A proline sits where one helix of the target gives way to a loop, with a pair of alanines just before it and a leucine and an aspartate just after. The target is a winged helix DNA-binding domain-containing protein from Alphaproteobacteria, and the binder is a nanobody, numbered sequentially along its chain. Every structure and every shift in binding described here is computed, and none has been checked by experiment.

Target sequence: MVSDMTEEQPDRIIHQPVRTRIMAALFPLDPGAMLEFRDLKILTGASDGNLGGHITALEKARYIEVIKDFKAKRPRTRLMLSAEGRKAFDAYRTFLRALLDDGG

Starting nanobody: DVQLQESGGGLVQAGGSLRLSCAASGSISRFLYLGWWRQAPGKEREFVARIIGGSRTELADSVKGRFTISIDSAENTLALQMNRLKPEDTAVYYCFASSLFDYWGQGTQVTVSS

In silico complex, binder last:
């Protein structure tokens, strides 16, 4: 029997203030484009440790890819949105849009 | 819901300058991205310039050195200063704002005569 559909919930991995901001920052970029860790600190206002934990959560969910390399012999951490993450964030936005439009 | 309104478009001779403005119905500072895109006849819409987190700017290679993007917090507007304009810059220019959702202005025509 088809159950009640009123139990829809937003993506629990994405639905956290910092993680939502990370995904929102990556989503408008061209496929394969990356943001550096320092850009995300500015965009989220999060501390290094807090931001790192949220990045790890998104990486474990396979929503982002984390690339660690060097630029001019300095460590550099960059992030890009995965195809799976793009689909998940698009679904997340669609869910929230439907809630905001509840009144039509 | 956010409304964006462009102004400042028009006709200008090659080598000239124009300044586009974009007014927002809500606080412009809340957006993660603010920027400009353009669409020439028969072409797809293309990226021109954006501000990330109110501080870092990116410009398309084709406009680097000629265009400057800025925010006027007091006027709650986004601006695009376009210098040394070329006929290839002829397009409808769209204001873009993004946070959780994307918002687009209606566009303003820029025509650069040779």

In the starting model, that proline, the target's P28, is met by the binder's Y33 from CDR1 and by F96 and S98 from CDR3. The binder's L32 and I52 share the target's L43, and its R56 pairs with the target's D39. The binder's L100 and F101 lie along the helix carrying the target's F89, R93, L96 and R97. All substitutions are in the binder, and each trial is made on, and compared with, the best design so far.

In trial 1, L32P is expected to weaken binding sharply. The leucine rests against the target's A24 and L43, and with proline the model finds no reliable placement for the binder. Proline shortens the side chain and constrains the CDR1 backbone, and either could spoil the fit to this nonpolar patch.

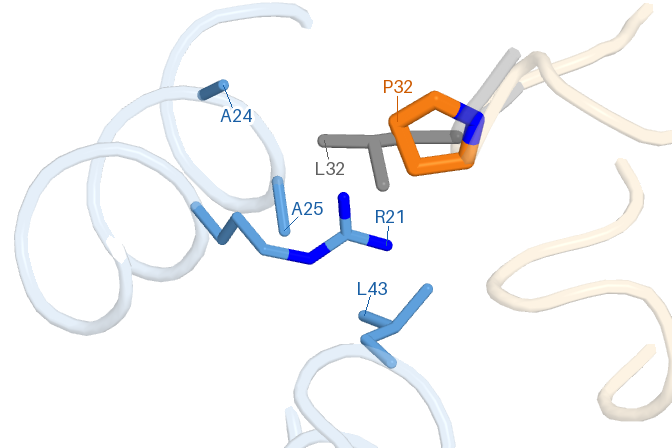
L32P near the target's R21, A24, A25 and L43, with the old side chain in gray, the new one in orange and target residues in blue. The close-ups each come from a single predicted structure, whose polar contacts are dashed; the text follows the consensus of the predictions, so the two can differ.

A quick pass on trial 2, R56Q: it seems to hurt predicted binding. The arginine, in CDR2, forms a salt bridge with the target's D39, and the glutamine variant has no dependable pose. Glutamine can hydrogen-bond but carries no charge, so the lost ion pair is the likely cost.

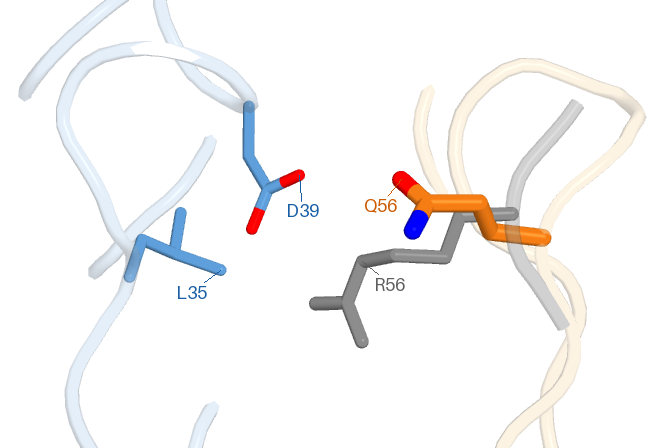
R56Q with the target's L35 and D39.

With S99R in trial 3, the modelled complex seems more loosely bound. This CDR3 serine only grazes the target's A24, yet with arginine the binder's position becomes uncertain. So faint a contact does not explain the loss, though a long, charged side chain may be hard to accommodate here.

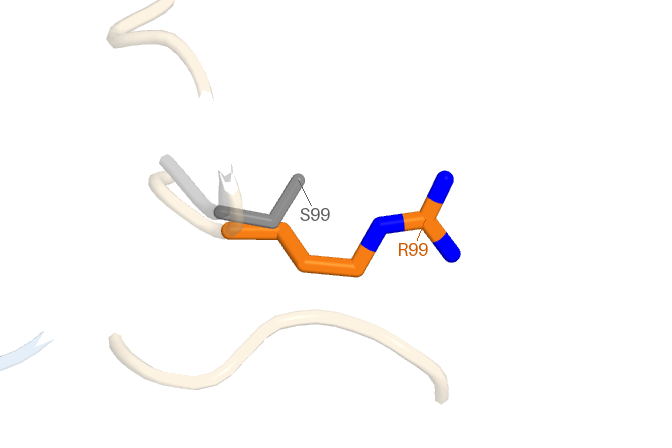
S99R, with no target residue close enough to be drawn.

Here's my read on trial 4, Y33R: probably a large loss in predicted affinity. The tyrosine lies against the target's A25 and P28 and hydrogen-bonds to the backbone of A25. The arginine variant cannot be placed with confidence, and I suspect a charge is poorly suited to such nonpolar surroundings.

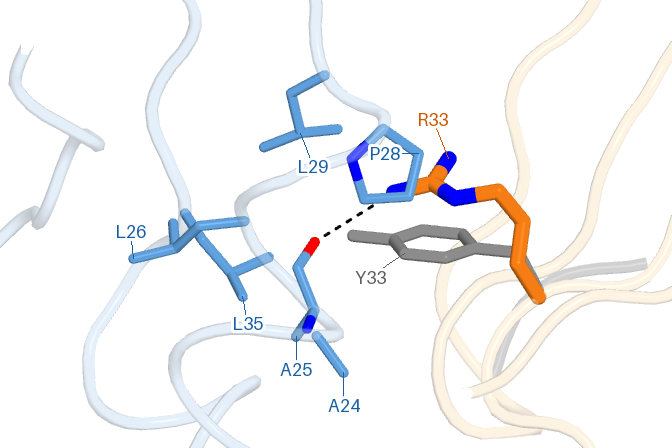
Y33R among the target's A24, A25, P28, L29 and L35.

Upon F96Y in trial 5, the complex is predicted to form about as readily as before. The phenylalanine sits against the target's P28, whereas the tyrosine only brushes it. The added hydroxyl seems to earn nothing, and the starting design remains the best so far.

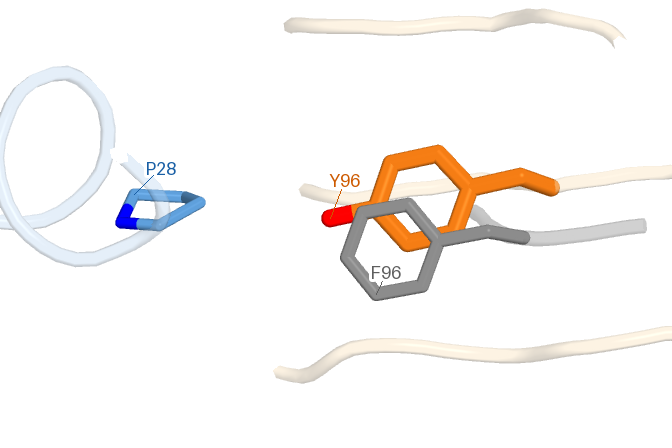
F96Y beside the target's P28.

For the binder carrying I28V and F101W in trial 6, the computed association is favored over the best design so far. The binder's residue 28, in CDR1, makes no lasting contact with the target as either isoleucine or valine. At 101, tryptophan keeps the phenylalanine's contacts with the target's R93 and R97, though not the one with the target's own L100.

A broad indole is a good partner for arginine side chains, which makes F101W the more plausible contributor, but neither substitution is tested alone. Both are carried forward.

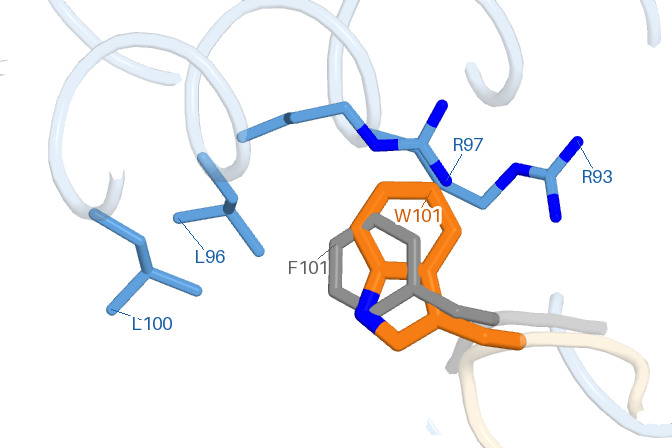
F101W with the target's R93, L96, R97 and L100.

In trial 7, L32Y is expected to weaken binding. The leucine now touches the target's A24, A25 and L43, and tyrosine keeps these while also reaching R21. The added contact evidently does not pay. Taken with the proline result, this suggests a patch suited to a medium-sized aliphatic side chain, where a phenol ring fits less comfortably.

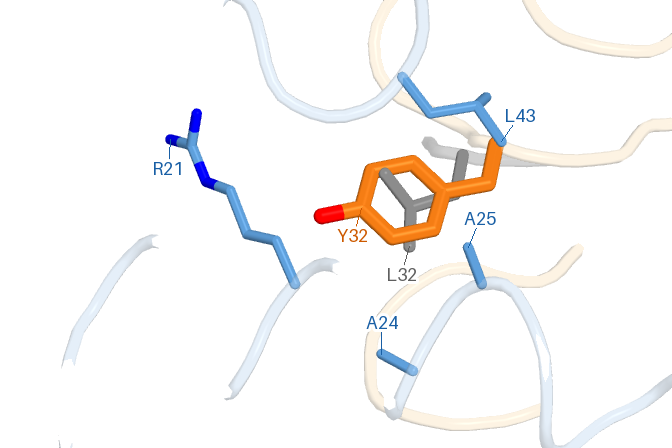
L32Y against the target's R21, A24, A25 and L43.

A quick pass on trial 8, Y33L with W101P: the pair seems to hurt predicted binding badly. Beforehand, Y33 holds its hydrogen bond and lies against the target's A25, P28 and L29, while W101 covers the target's R93 and R97. Afterwards no credible pose emerges. Proline both removes the indole and restricts the CDR3 backbone, but this trial alone cannot divide the blame between the substitutions.

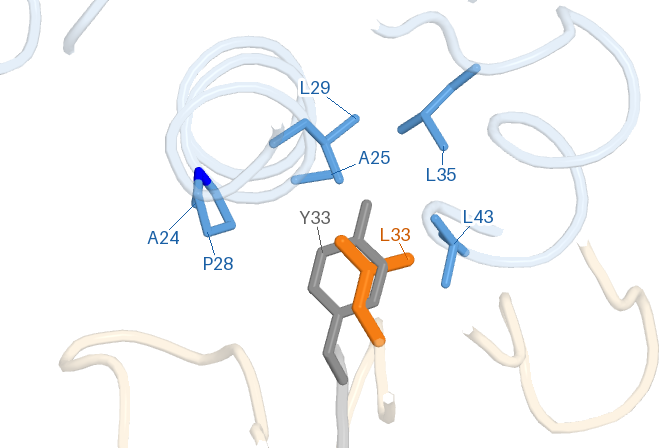
Y33L with the target's A24, A25, P28, L29, L35 and L43.

With R56Y in trial 9, the modelled complex seems far more loosely bound. The arginine's salt bridge to the target's D39 is no longer possible, and the binder has no well-defined position. Neither a neutral amide nor an aromatic ring stands in for the arginine, which points to the positive charge as what matters.

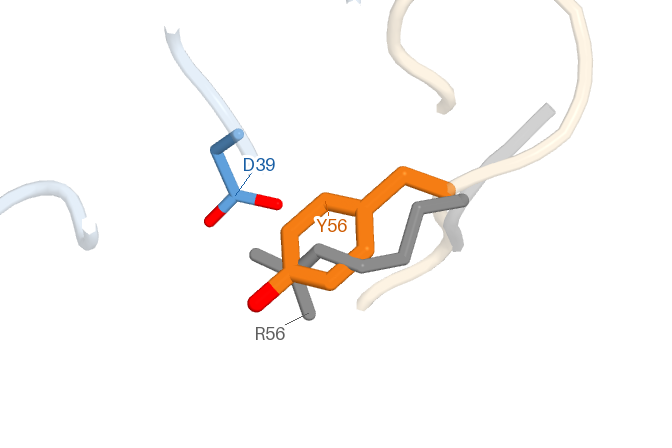
R56Y near the target's D39, with the variant laid onto the earlier design's pose.

Here's my read on trial 10, R50N: probably a large loss in predicted affinity. This CDR2 arginine makes only glancing contact with the target's L29, yet the asparagine variant gives no trustworthy pose. That contact is too slight to account for the result. The arginine may support the binder's own structure, or offer useful charge near the target's D30.

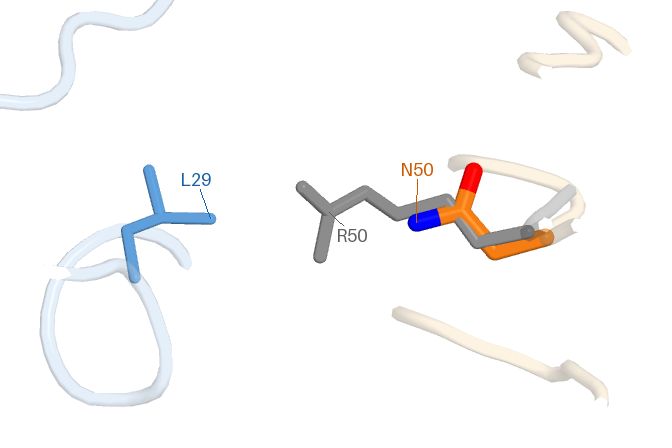
R50N beside the target's L29.

Upon L100I in trial 11, the complex is predicted to form about as readily as the best design so far. The binder's leucine touches the target's F89 and hydrogen-bonds through its backbone to R93. Isoleucine keeps that bond and trades F89 for the target's T20 and R93, while the binder's W101 picks up the target's L96. It looks like an even exchange between similar hydrophobic side chains, and leucine stays.

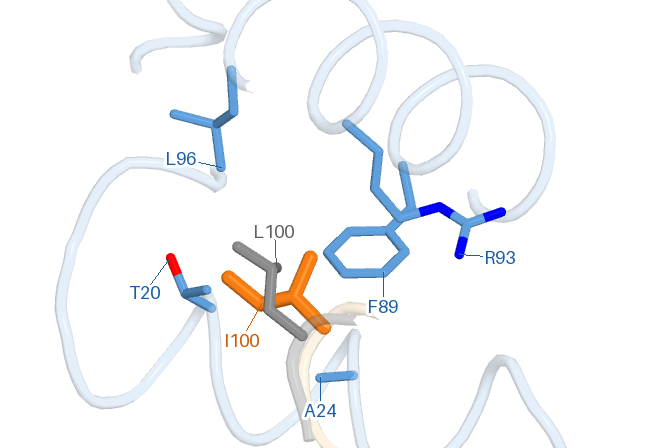
L100I among the target's T20, A24, F89, R93 and L96.

For the binder carrying Y33P in trial 12, the computed association is strongly disfavored. The tyrosine's hydrogen bond and its contacts with the target's A25, P28 and L29 give way to an unresolved pose. Proline is largely nonpolar, but it has little reach and no backbone NH, so it may distort the end of CDR1.

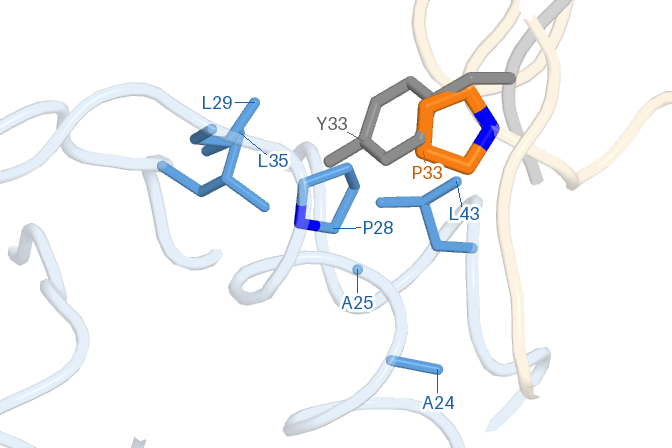
Y33P with the target's A24, A25, P28, L29, L35 and L43.

In trial 13, L100I together with D102P is expected to weaken binding. The isoleucine again keeps the backbone hydrogen bond to the target's R93 and gives up F89, and W101 again gains the target's L96. At 102, an aspartate that skims the target's P28 becomes a proline that skims R93.

Since L100I alone makes no real difference, the proline is the likely cause. It stiffens CDR3 and removes a negative charge from the neighborhood of a target arginine.

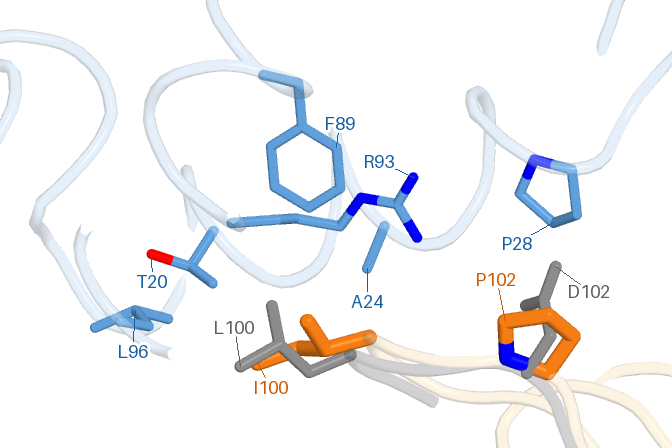
L100I and D102P with the target's T20, A24, P28, F89, R93 and L96.

A quick pass on trial 14, Y33D with I52L: the pair seems to hurt predicted binding severely. Y33 had been covering the target's A25, P28 and L29, and I52 leaning on its L43, but the variant cannot be docked convincingly. A carboxylate on that nonpolar surface looks the harsher change, although the two effects are not separated.

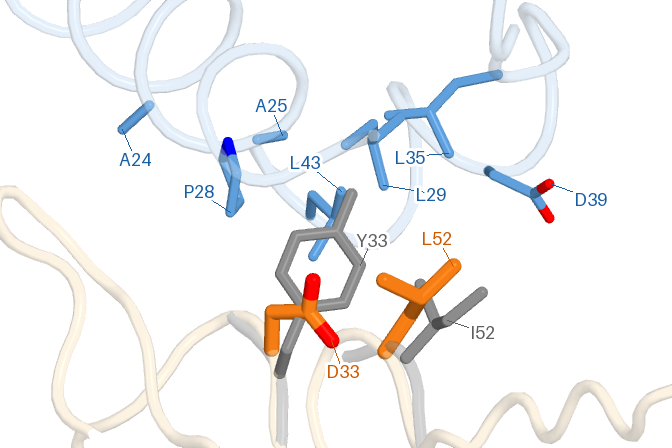
Y33D and I52L with the target's A25, P28, L29, L35, D39 and L43.

With Y33W in trial 15, the modelled complex seems more loosely bound. Tryptophan preserves the hydrogen bond to the backbone of the target's A25 and the contacts with P28 and L29, but no longer nestles against A25 itself. The hydrogen bond is thus no guarantee of a good fit, and the larger ring may simply be too bulky.

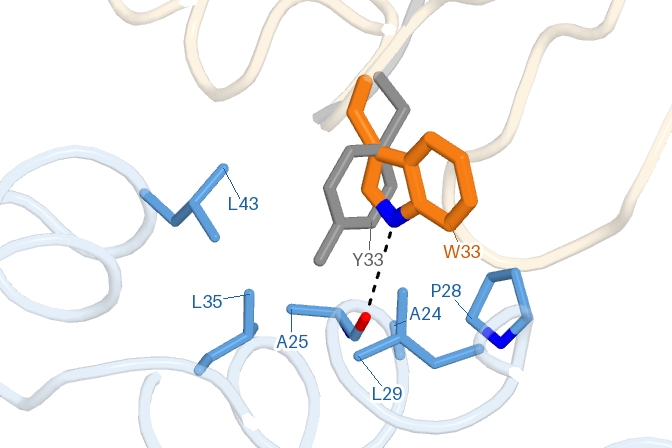
Y33W against the target's A24, A25, P28 and L29.

Here's my read on trial 16, Y33L alone: probably a gain in predicted affinity. Leucine gives up the tyrosine's hydrogen bond and its contacts with the target's A25 and L29, keeping only P28. Elsewhere, however, the binder's framework residues W37 and F47 now meet the target's D30, and its R50 settles against L29.

My inference is that a compact hydrophobic side chain lets the target's loop sit closer to the body of the nanobody, without the charge of arginine or aspartate or the backbone constraint of proline. The result also implicates W101P in the loss in trial 8. Y33L is carried forward.

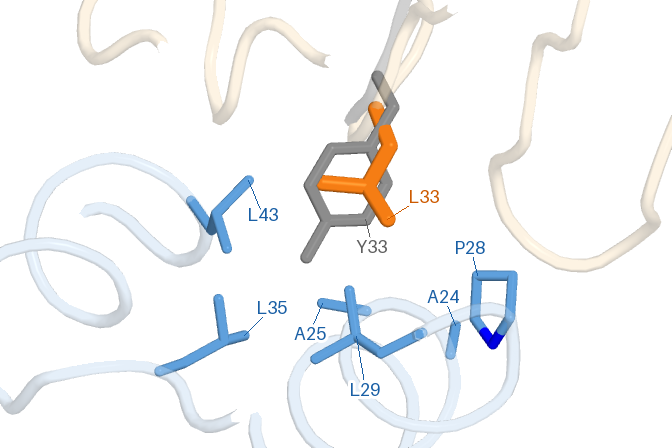
Y33L among the target's A24, A25, P28, L29, L35 and L43.

Upon L100N in trial 17, the complex is predicted to form much less readily. The binder's leucine lies against the target's F89 and R93, with its backbone hydrogen-bonded to R93, and the asparagine variant yields no stable placement. Asparagine could in principle make the same backbone bond. Given that isoleucine is tolerated, the position appears to need a hydrophobic side chain.

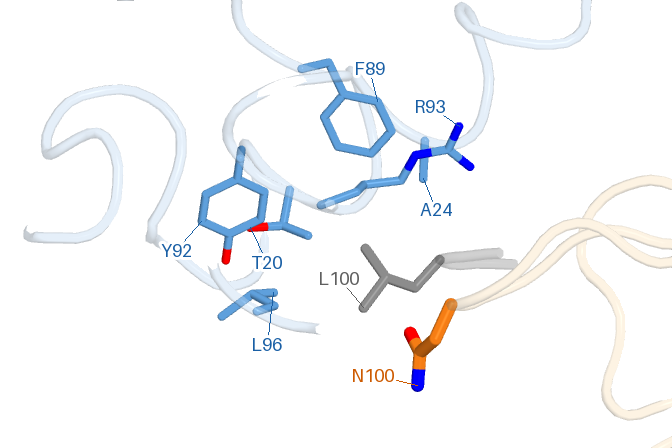
L100N near the target's T20, F89, Y92, R93 and L96, with the variant laid onto the earlier design's pose.

For the binder carrying D102E in trial 18, the computed association is favored over the best design so far. In the design with L33, the aspartate already forms a salt bridge with the target's R93. Glutamate keeps the bridge and also lies against the target's F27 and P28. Its extra methylene seems to supply the reach to do both, and the substitution is kept.

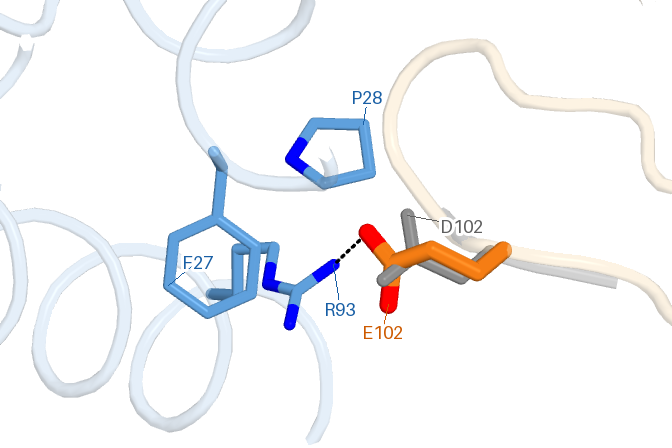
D102E with the target's F27, P28 and R93.

That design is the best of the run, carrying I28V, Y33L, F101W and D102E. It is predicted to bind far better than the starting nanobody, and its interface is modelled with confidence.

Final nanobody: DVQLQESGGGLVQAGGSLRLSCAASGSVSRFLLLGWWRQAPGKEREFVARIIGGSRTELADSVKGRFTISIDSAENTLALQMNRLKPEDTAVYYCFASSLWEYWGQGTQVTVSS

In this model the binder's R50 forms a salt bridge with the target's D30, which may help explain the earlier sensitivity to R50N. The binder's I52 touches the target's L35, D39 and L43. Its R56 still pairs with D39, though it also lies close to the like charge of the target's R38.

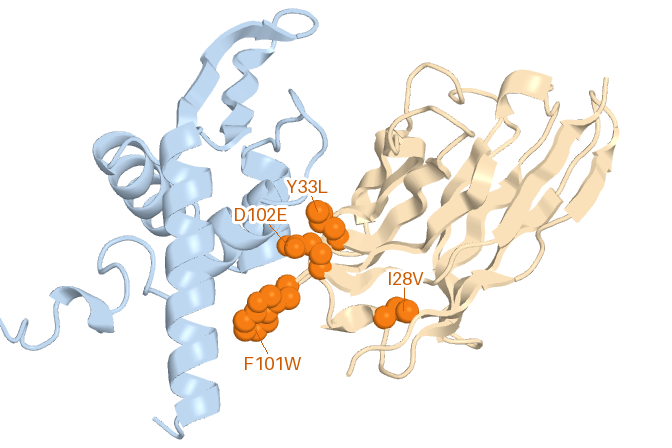
The whole final complex, with the target in pale blue, the binder in pale orange and the side chains that differ from the start as orange spheres.

What the predictions favor against this target is a nonpolar center of modest side chains, flanked by matched charges. The center has leucine at binder position 32 for the target's A24, A25 and L43, and leucine at 33 for P28, with phenylalanine or tyrosine at 96. Around it, they favor arginine at 56 for the target's D39, arginine at 50 for L29 and D30, and glutamate at 102 to link R93 with F27 and P28. Along the target's helix from F89 to R97, they favor leucine or isoleucine at binder position 100 and an aromatic ring at 101, where tryptophan advances only in company with I28V.

They disfavor larger rings at 32 and 33, charge at 33, arginine at 99, a polar amide at 100, and the loss of the arginine at either 50 or 56. Every variant that introduces a proline, at 32, 33, 101 or 102, is also predicted to bind more weakly.